# Substitutions in a minibinder against the NatK C-terminal domain

The target was a sensor histidine kinase NatK C-terminal domain-containing protein from Bacillota, possibly a single domain of it: MIDQKIDSIVREMNHLGVIISFNGSFTQKIIEEIGEAIKNYIEQDKTEDMDEKKSYDIFSIYIEQSQNIKNYFYKKVTYNKESEFVKLAFESIIVIGKENNHYYVCSGNIIDNVDIKELKEKIEYVNSQDKVQLRKCYKEKLKNSRNNDLGAGLGLIDMARKSSGLLKYSFIERDENHSFFILRVSI

The starting design was a minibinder of 86 residues: MSQEEEDKIFLKEAKKFVKEFRKENKKEIEKLKKRKRKKDPDSDEDEIELEVLVWLFYKKSGLTKSPEVLRLAVRLAELQFYLELE

Computed backbone of the complex, before any changes:
Amino acid sequence: MIDQKIDSIVREMNHLGVIISFNGSFTQKIIEEIGEAIKNYIEQDKTEDMDEKKSYDIFSIYIEQSQNIKNYFYKKVTYNKESEFVKLAFESIIVIGKENNHYYVCSGNIIDNVDIKELKEKIEYVNSQDKVQLRKCYKEKLKNSRNNDLGAGLGLIDMARKSSGLLKYSFIERDENHSFFILRVSI
Amino acid sequence: MSQEEEDKIFLKEAKKFVKEFRKENKKEIEKLKKRKRKKDPDSDEDEIELEVLVWLFYKKSGLTKSPEVLRLAVRLAELQFYLELE
């Protein structure tokens, strides 16, 4: 029962530095409205080290991660016709918080096990680059983009170049076909 | 609607947003650039303009209804910056 658990939930959220969380299916409207809540909360934060660049980077990383979740399930359901992913999309989560003087954005979503290898390789490639290399890679990919695909393929690099460290990730097996993918970005 | 068709719509909206935004906010952009030069006189002028523009897009993002439009607007501004410098 939620009423029997809510006190322990709030204590654990406070211990983890949670500011905002959302669990459910990601729509464009939900992403927009939570994004506005993040902006309003961060703008009210008068603690040290908050500046305009950090505010934008937190928001930008939230947008990238939430769009990645939305687009993953859109592709599975609409392009691949894998209807079980309609229900699995509701197991998605995003958490924005502050831990050890660093803001974080941590997402989780169900992933098809066949997609793990490619995703792991992309994250490891990005994590193998230093910040100078990441900025250069971002610039080159952006310059080579056509006008009608400017938003494609830049998300992981964009997050990594704004991050204070490596992209932290894990896969937790759920069954033969599905795992829970976790991505944590510190700012 | 296909993902490709959605991307074309968002890109068209982002181009319109950037064009109108620069026109409507010209005075504020110049004011913020002046303030930033004063705080960091060694900053490259073009990087100051990009940072100010990205900040204002973020601050005023409620003027666009789509986070995807905002993301593409930022990428358009970055692209213009990189192409004009090289």

The site was largely helical. On one side the target presented Y56, F59 and I63, bordered by the charged E32, K39, E52 and E64. On the other it offered Y138, L142, L154 and the loop residue L150, along with K143, D158 and R161. The starting binder laid helix 2 against the first region, touched the loop with helix 1, and spanned both regions with helix 3.

All structures and outcomes here were predicted computationally, and none was tested in the laboratory. Each mutant was made from the best design at that point, called the parent, and compared with it. Substitutions always refer to the binder.

1. L79P underperformed the parent in silico by a wide margin. L79, in helix 3, had rested against the target's L142, and with proline there the binder could not be placed reliably. Proline lacks the amide hydrogen that a helix needs, so it probably disrupted the backbone as well as removing a hydrophobic contact.

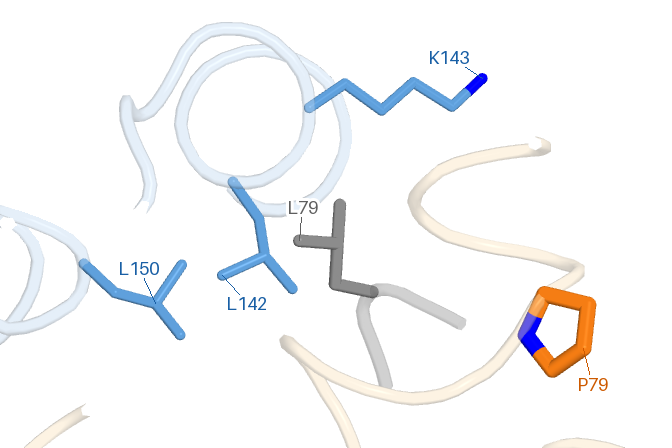
L79P is overlaid on the parent's pose near target L142, K143 and L150, with the old side chain gray, the new one orange and target residues blue. Each close-up shows one of several predicted models, with close polar atoms joined by dashes; a bond that most other predictions lack is treated as absent in the text.

2. S2I performed about as well as the parent and was not kept. The serine, in the binder's N-terminal loop, had only grazed target Y74 and Y79, and isoleucine grazed Y74 alone. The added hydrophobic surface apparently found little to bury itself against.

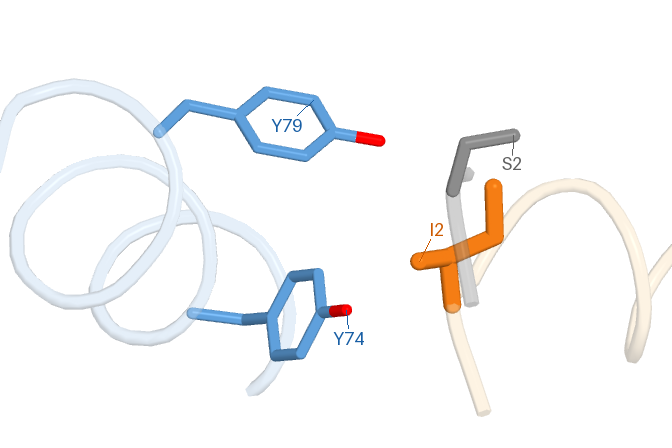
S2I is shown with target Y74 and Y79.

3. With V74Y, the binder greatly underperformed in silico. The valine in helix 3 had packed against target Y56, whereas the mutant had no dependable binding mode. A space suited to a compact branched side chain may have been too tight for a phenol ring.

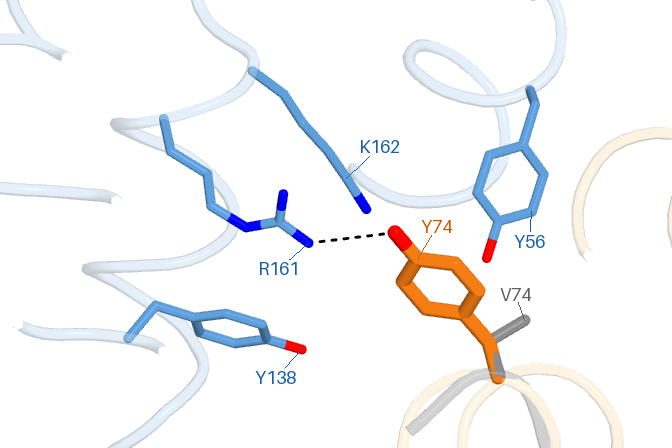
V74Y is shown among target Y56, Y138, R161 and K162.

4. The triple mutant L11W, W55Y and R75Y underperformed heavily in silico. In the parent, L11 had touched target N148 and L150, and W55 had touched target E52. R75 had bridged the target's E64 and D158 while lying against its L150 and L154. No convincing complex emerged for the mutant. Tyrosine cannot replace those salt bridges, which made R75Y a plausible cause, but the three substitutions were not separated.

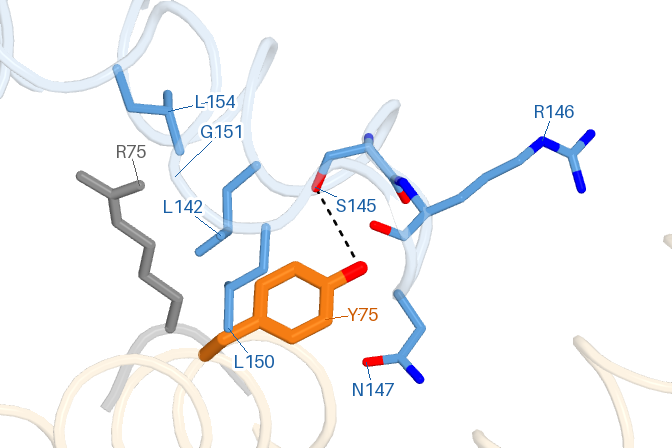
R75Y is shown with target residues including L142, L150, G151 and L154.

5. Combining S2M, V54F and K59D gave a mutant that severely underperformed in silico, so the starting design remained the parent. V54, in helix 2, had leaned on target Y56, while S2 made only glancing contacts and K59 skimmed target K39 and E43. The mutant's placement was too uncertain to interpret. Crowding by phenylalanine and a new carboxylate near target E43 were both possible liabilities.

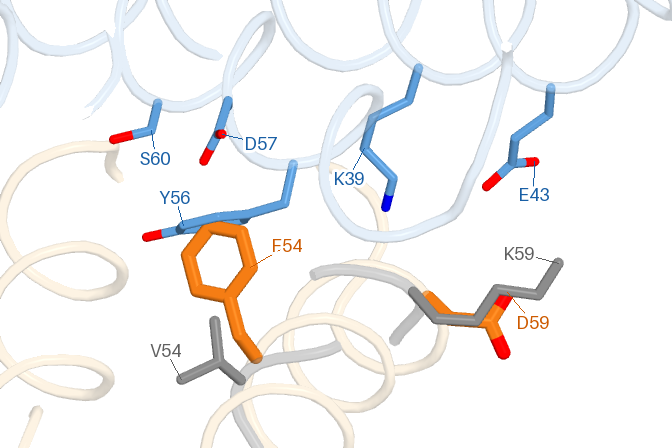
V54F and K59D are overlaid on the parent's pose beside target K39, E43, Y56, D57 and S60.

6. P67A outperformed the parent in silico and was carried forward. The proline, early in helix 3, had packed against target E32 and I63. Alanine kept the I63 contact, added target F59 and made a backbone hydrogen bond to E32. Replacing proline frees a backbone NH, which an acidic side chain can accept, and this may explain the gain. Elsewhere, binder Q3 acquired a backbone hydrogen bond to target Y74.

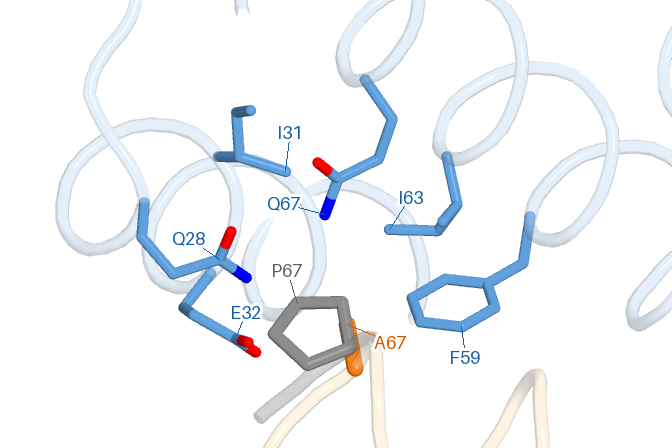
P67A is shown with target residues including E32, F59 and I63.

7. E68M underperformed the new parent in silico and was set aside. The glutamate in helix 3 had brushed target Q28, E32 and Q67; methionine packed against Q67 and made a backbone hydrogen bond to E32. Binder E51 and Y58 gained contacts with target K53 and S55, respectively, while binder R75 lost its packing against target L150. That loss may have mattered, but the contacts did not clearly explain the decline.

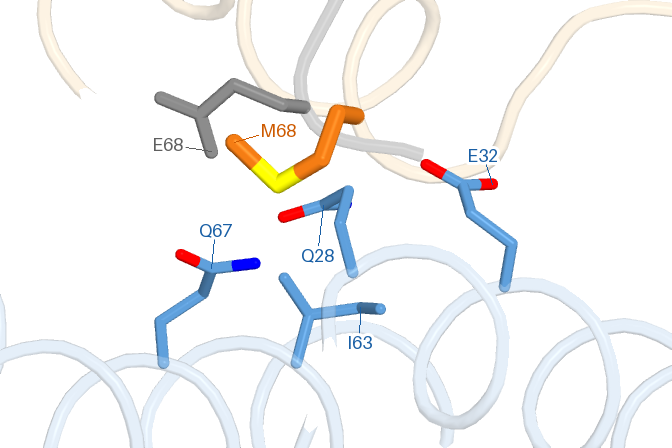
E68M is shown beside target Q28, E32, I63 and Q67.

8. L56Q outperformed the parent in silico by a large margin and replaced it. The leucine in helix 2 had made no consistent contact, and glutamine only just reached target E52. The larger changes lay elsewhere: binder E4 hydrogen-bonded to target Y74, and binder D42 and D44 settled against target V132 and R135. Meanwhile binder Q3, V54 and Y58 lost contacts with target Y74, Y56 and K39, respectively. A polar amide may have suited this charged edge better or altered how the helices sat, but its own light contact hardly accounted for so large an effect.

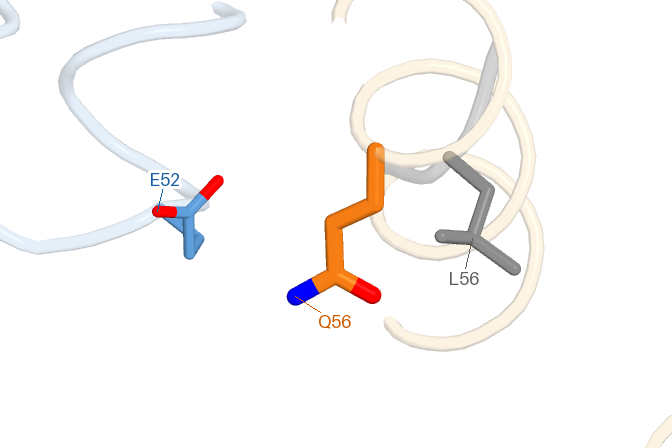
L56Q is shown next to target E52.

9. Together, L11M, Y58W and E68M outperformed the parent in silico, and all three were retained. In helix 1, M11 lay against target L150, where leucine had met N148. W58 kept the tyrosine's contact with target F59, and its larger ring also reached target K39. M68 again replaced light contacts with packing against target Q67 and a backbone hydrogen bond to target E32. Binder Q3 recovered its bond to target Y74, binder R71 shifted its packing from target I63 to E64, and binder S66 lost a hydrogen bond to target E32. Since E68M alone had hurt an earlier parent, it might have helped in this setting or simply been carried by the other two.

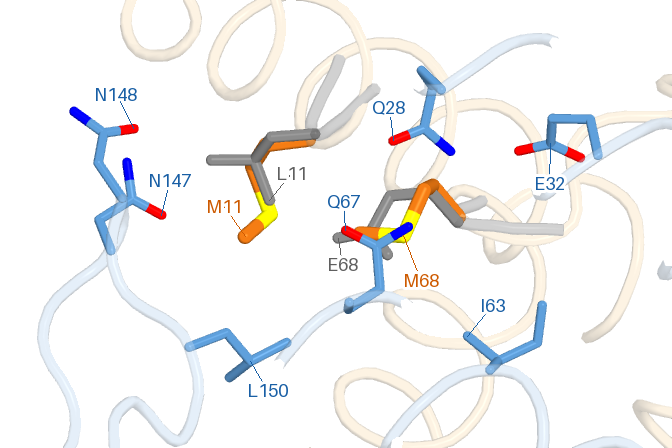
E68M and L11M are shown with target residues including E32, Q67, N148 and L150.

10. The mutant carrying W58R, L76Y and L79F underperformed badly in silico. R58 formed a salt bridge with target E43, but gave up the tryptophan's packing against target K39 and F59 and brought a positive charge close to that lysine. In helix 3, Y76 pressed on target L150, which leucine had scarcely reached. F79 kept target L142 and traded K143 for N147 and L150. Binder K36 also came near target K139, another pairing of like charges. Repulsion and lost aromatic packing may have outweighed the new contacts, though no single substitution could be blamed.

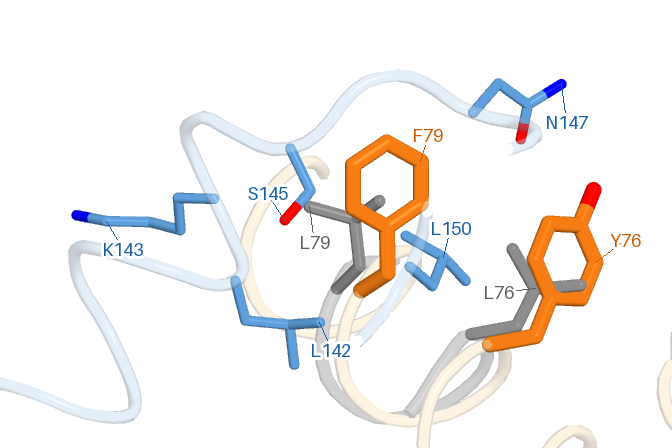
L79F and L76Y are shown with target L142, K143, S145, N147 and L150.

11. Q3N was on a par with the parent and was not adopted. Like glutamine, asparagine in helix 1 hydrogen-bonded to target K70 and N71 and met target Y74 through both packing and a backbone hydrogen bond. The shorter amide seemed able to do the same job.

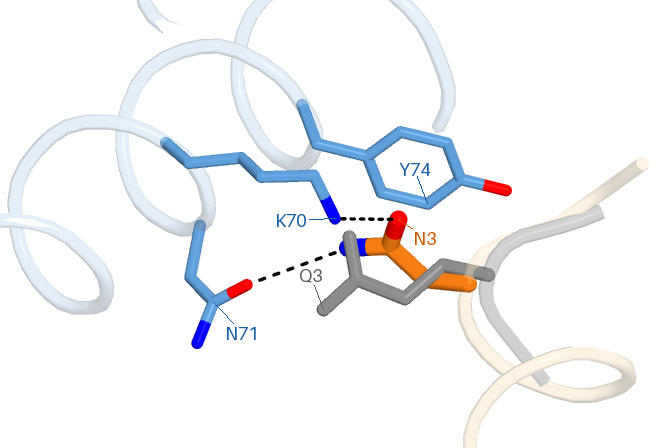
Q3N is shown with target K70, N71 and Y74.

12. E86A made little difference in silico, and the parent stayed. Alanine removed the salt bridge between the binder's last residue and target K143 and made no lasting contact of its own. Ion pairs at flexible, solvated chain ends often contribute little, as was probably the case here.

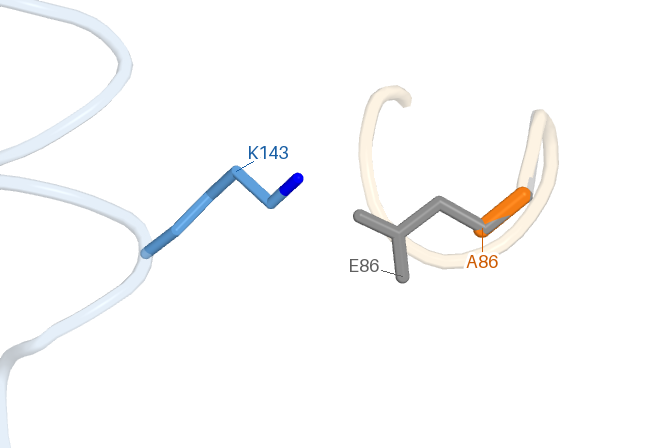
E86A is shown beside target K143.

13. A67G roughly matched the parent and was not taken further. Glycine only skimmed target F59 and I63, and the backbone hydrogen bond to target E32 was no longer seen, although binder M11 and L70 gained contacts with target N147 and Y56. This suggested that the benefit of P67A owed more to removing proline than to the alanine methyl or that particular bond.

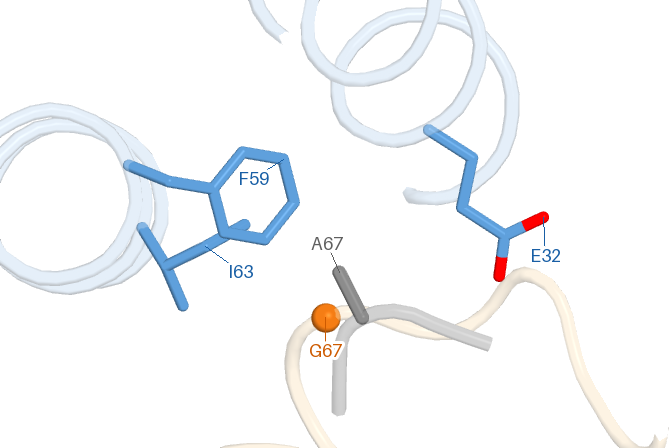
A67G is shown with target E32, F59 and I63.

14. L79I neither outperformed nor underperformed the parent appreciably in silico, so leucine remained. Isoleucine held on to target L142 but not K143. Binder R75 and E78 moved against L142 as binder Y82 left it, and E78 lost its salt bridge to target R161. Unlike proline, a similar aliphatic residue seemed to be accommodated by local repacking.

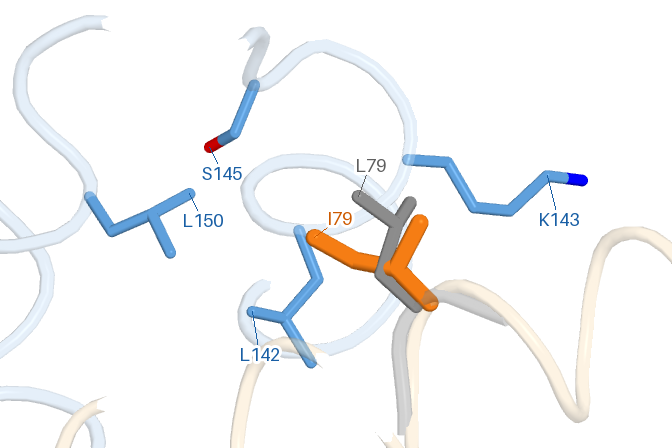
L79I is shown among target L142, K143, S145 and L150.

15. With I48K, W55T and L70Y, the binder underperformed sharply in silico. K48 still touched target K53, and Y70 still touched target F59. The conspicuous change was in helix 2, where W55 had packed against target K39, S55, Y56 and F59 and hydrogen-bonded to target E52 and S55. Threonine retained only Y56. Binder E51 also lost target Y56 and switched its salt bridge from target R161 to K162. Loss of the broad indole ring was the likeliest cause, though it was not tested alone.

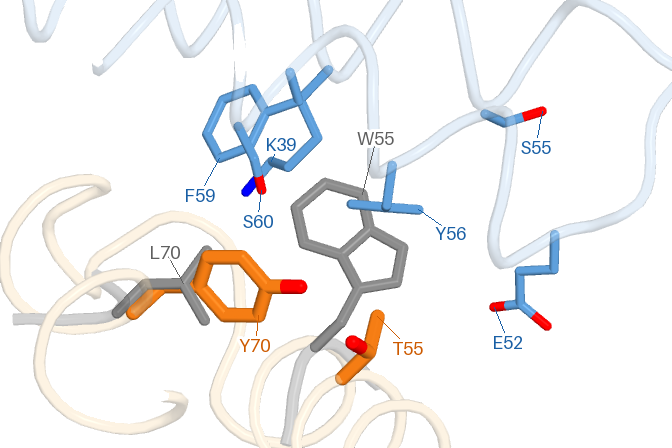
W55T and L70Y are shown with target K39, E52, S55, Y56, F59 and S60.

16. D42M came out about level with the parent and was not kept. The aspartate, in a binder loop, had touched target V132. Methionine preserved that contact and added packing against target K136 and a backbone hydrogen bond to target R135. These extra contacts brought no clear benefit, perhaps because they lay at the rim of the interface.

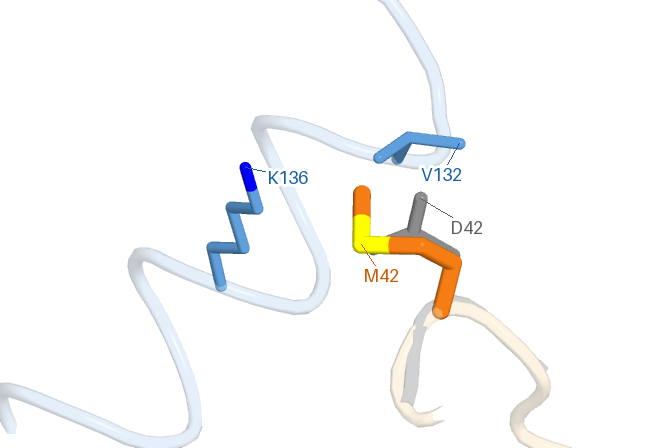
D42M is shown beside target V132 and K136.

The best design overall was mutant 9, which carried L11M, L56Q, Y58W, P67A and E68M. It far outperformed the starting design in silico, and its interface was predicted with confidence. Its sequence was: MSQEEEDKIFMKEAKKFVKEFRKENKKEIEKLKKRKRKKDPDSDEDEIELEVLVWQFWKKSGLTKSAMVLRLAVRLAELQFYLELE

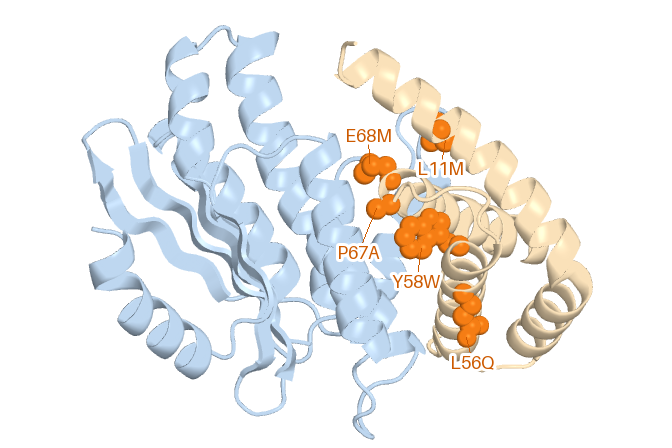
The final complex is shown with the target pale blue, the binder pale orange and the side chains that differ from the start as orange spheres.

Taken together, the predictions favored an interface carried by binder helices 2 and 3. In helix 2, the large aromatics W55 and W58 covered target K39 and F59, with W55 also reaching target Y56. In helix 3, they favored a compact side chain at position 74 against target Y56, and leucine or isoleucine at 79 against target L142. Complementary charges accompanied this packing: binder R71 and R75 paired with target E64, and R75 also with target D158, although neither arginine was tested alone. The clearest individual gains came from polar glutamine in place of leucine at binder position 56 and a small residue in place of proline at 67. The methionines at 11 and 68 were supported only in combination with W58.

The predictions disfavored proline at binder positions 67 and 79, tyrosine at 74, and E68M on its own. Less directly, the combined mutants argued against shrinking W55, replacing R75 or putting a positive charge beside target K39. The single substitutions tried at peripheral binder positions 2, 3, 42 and 86 were tolerated but offered no predicted advantage.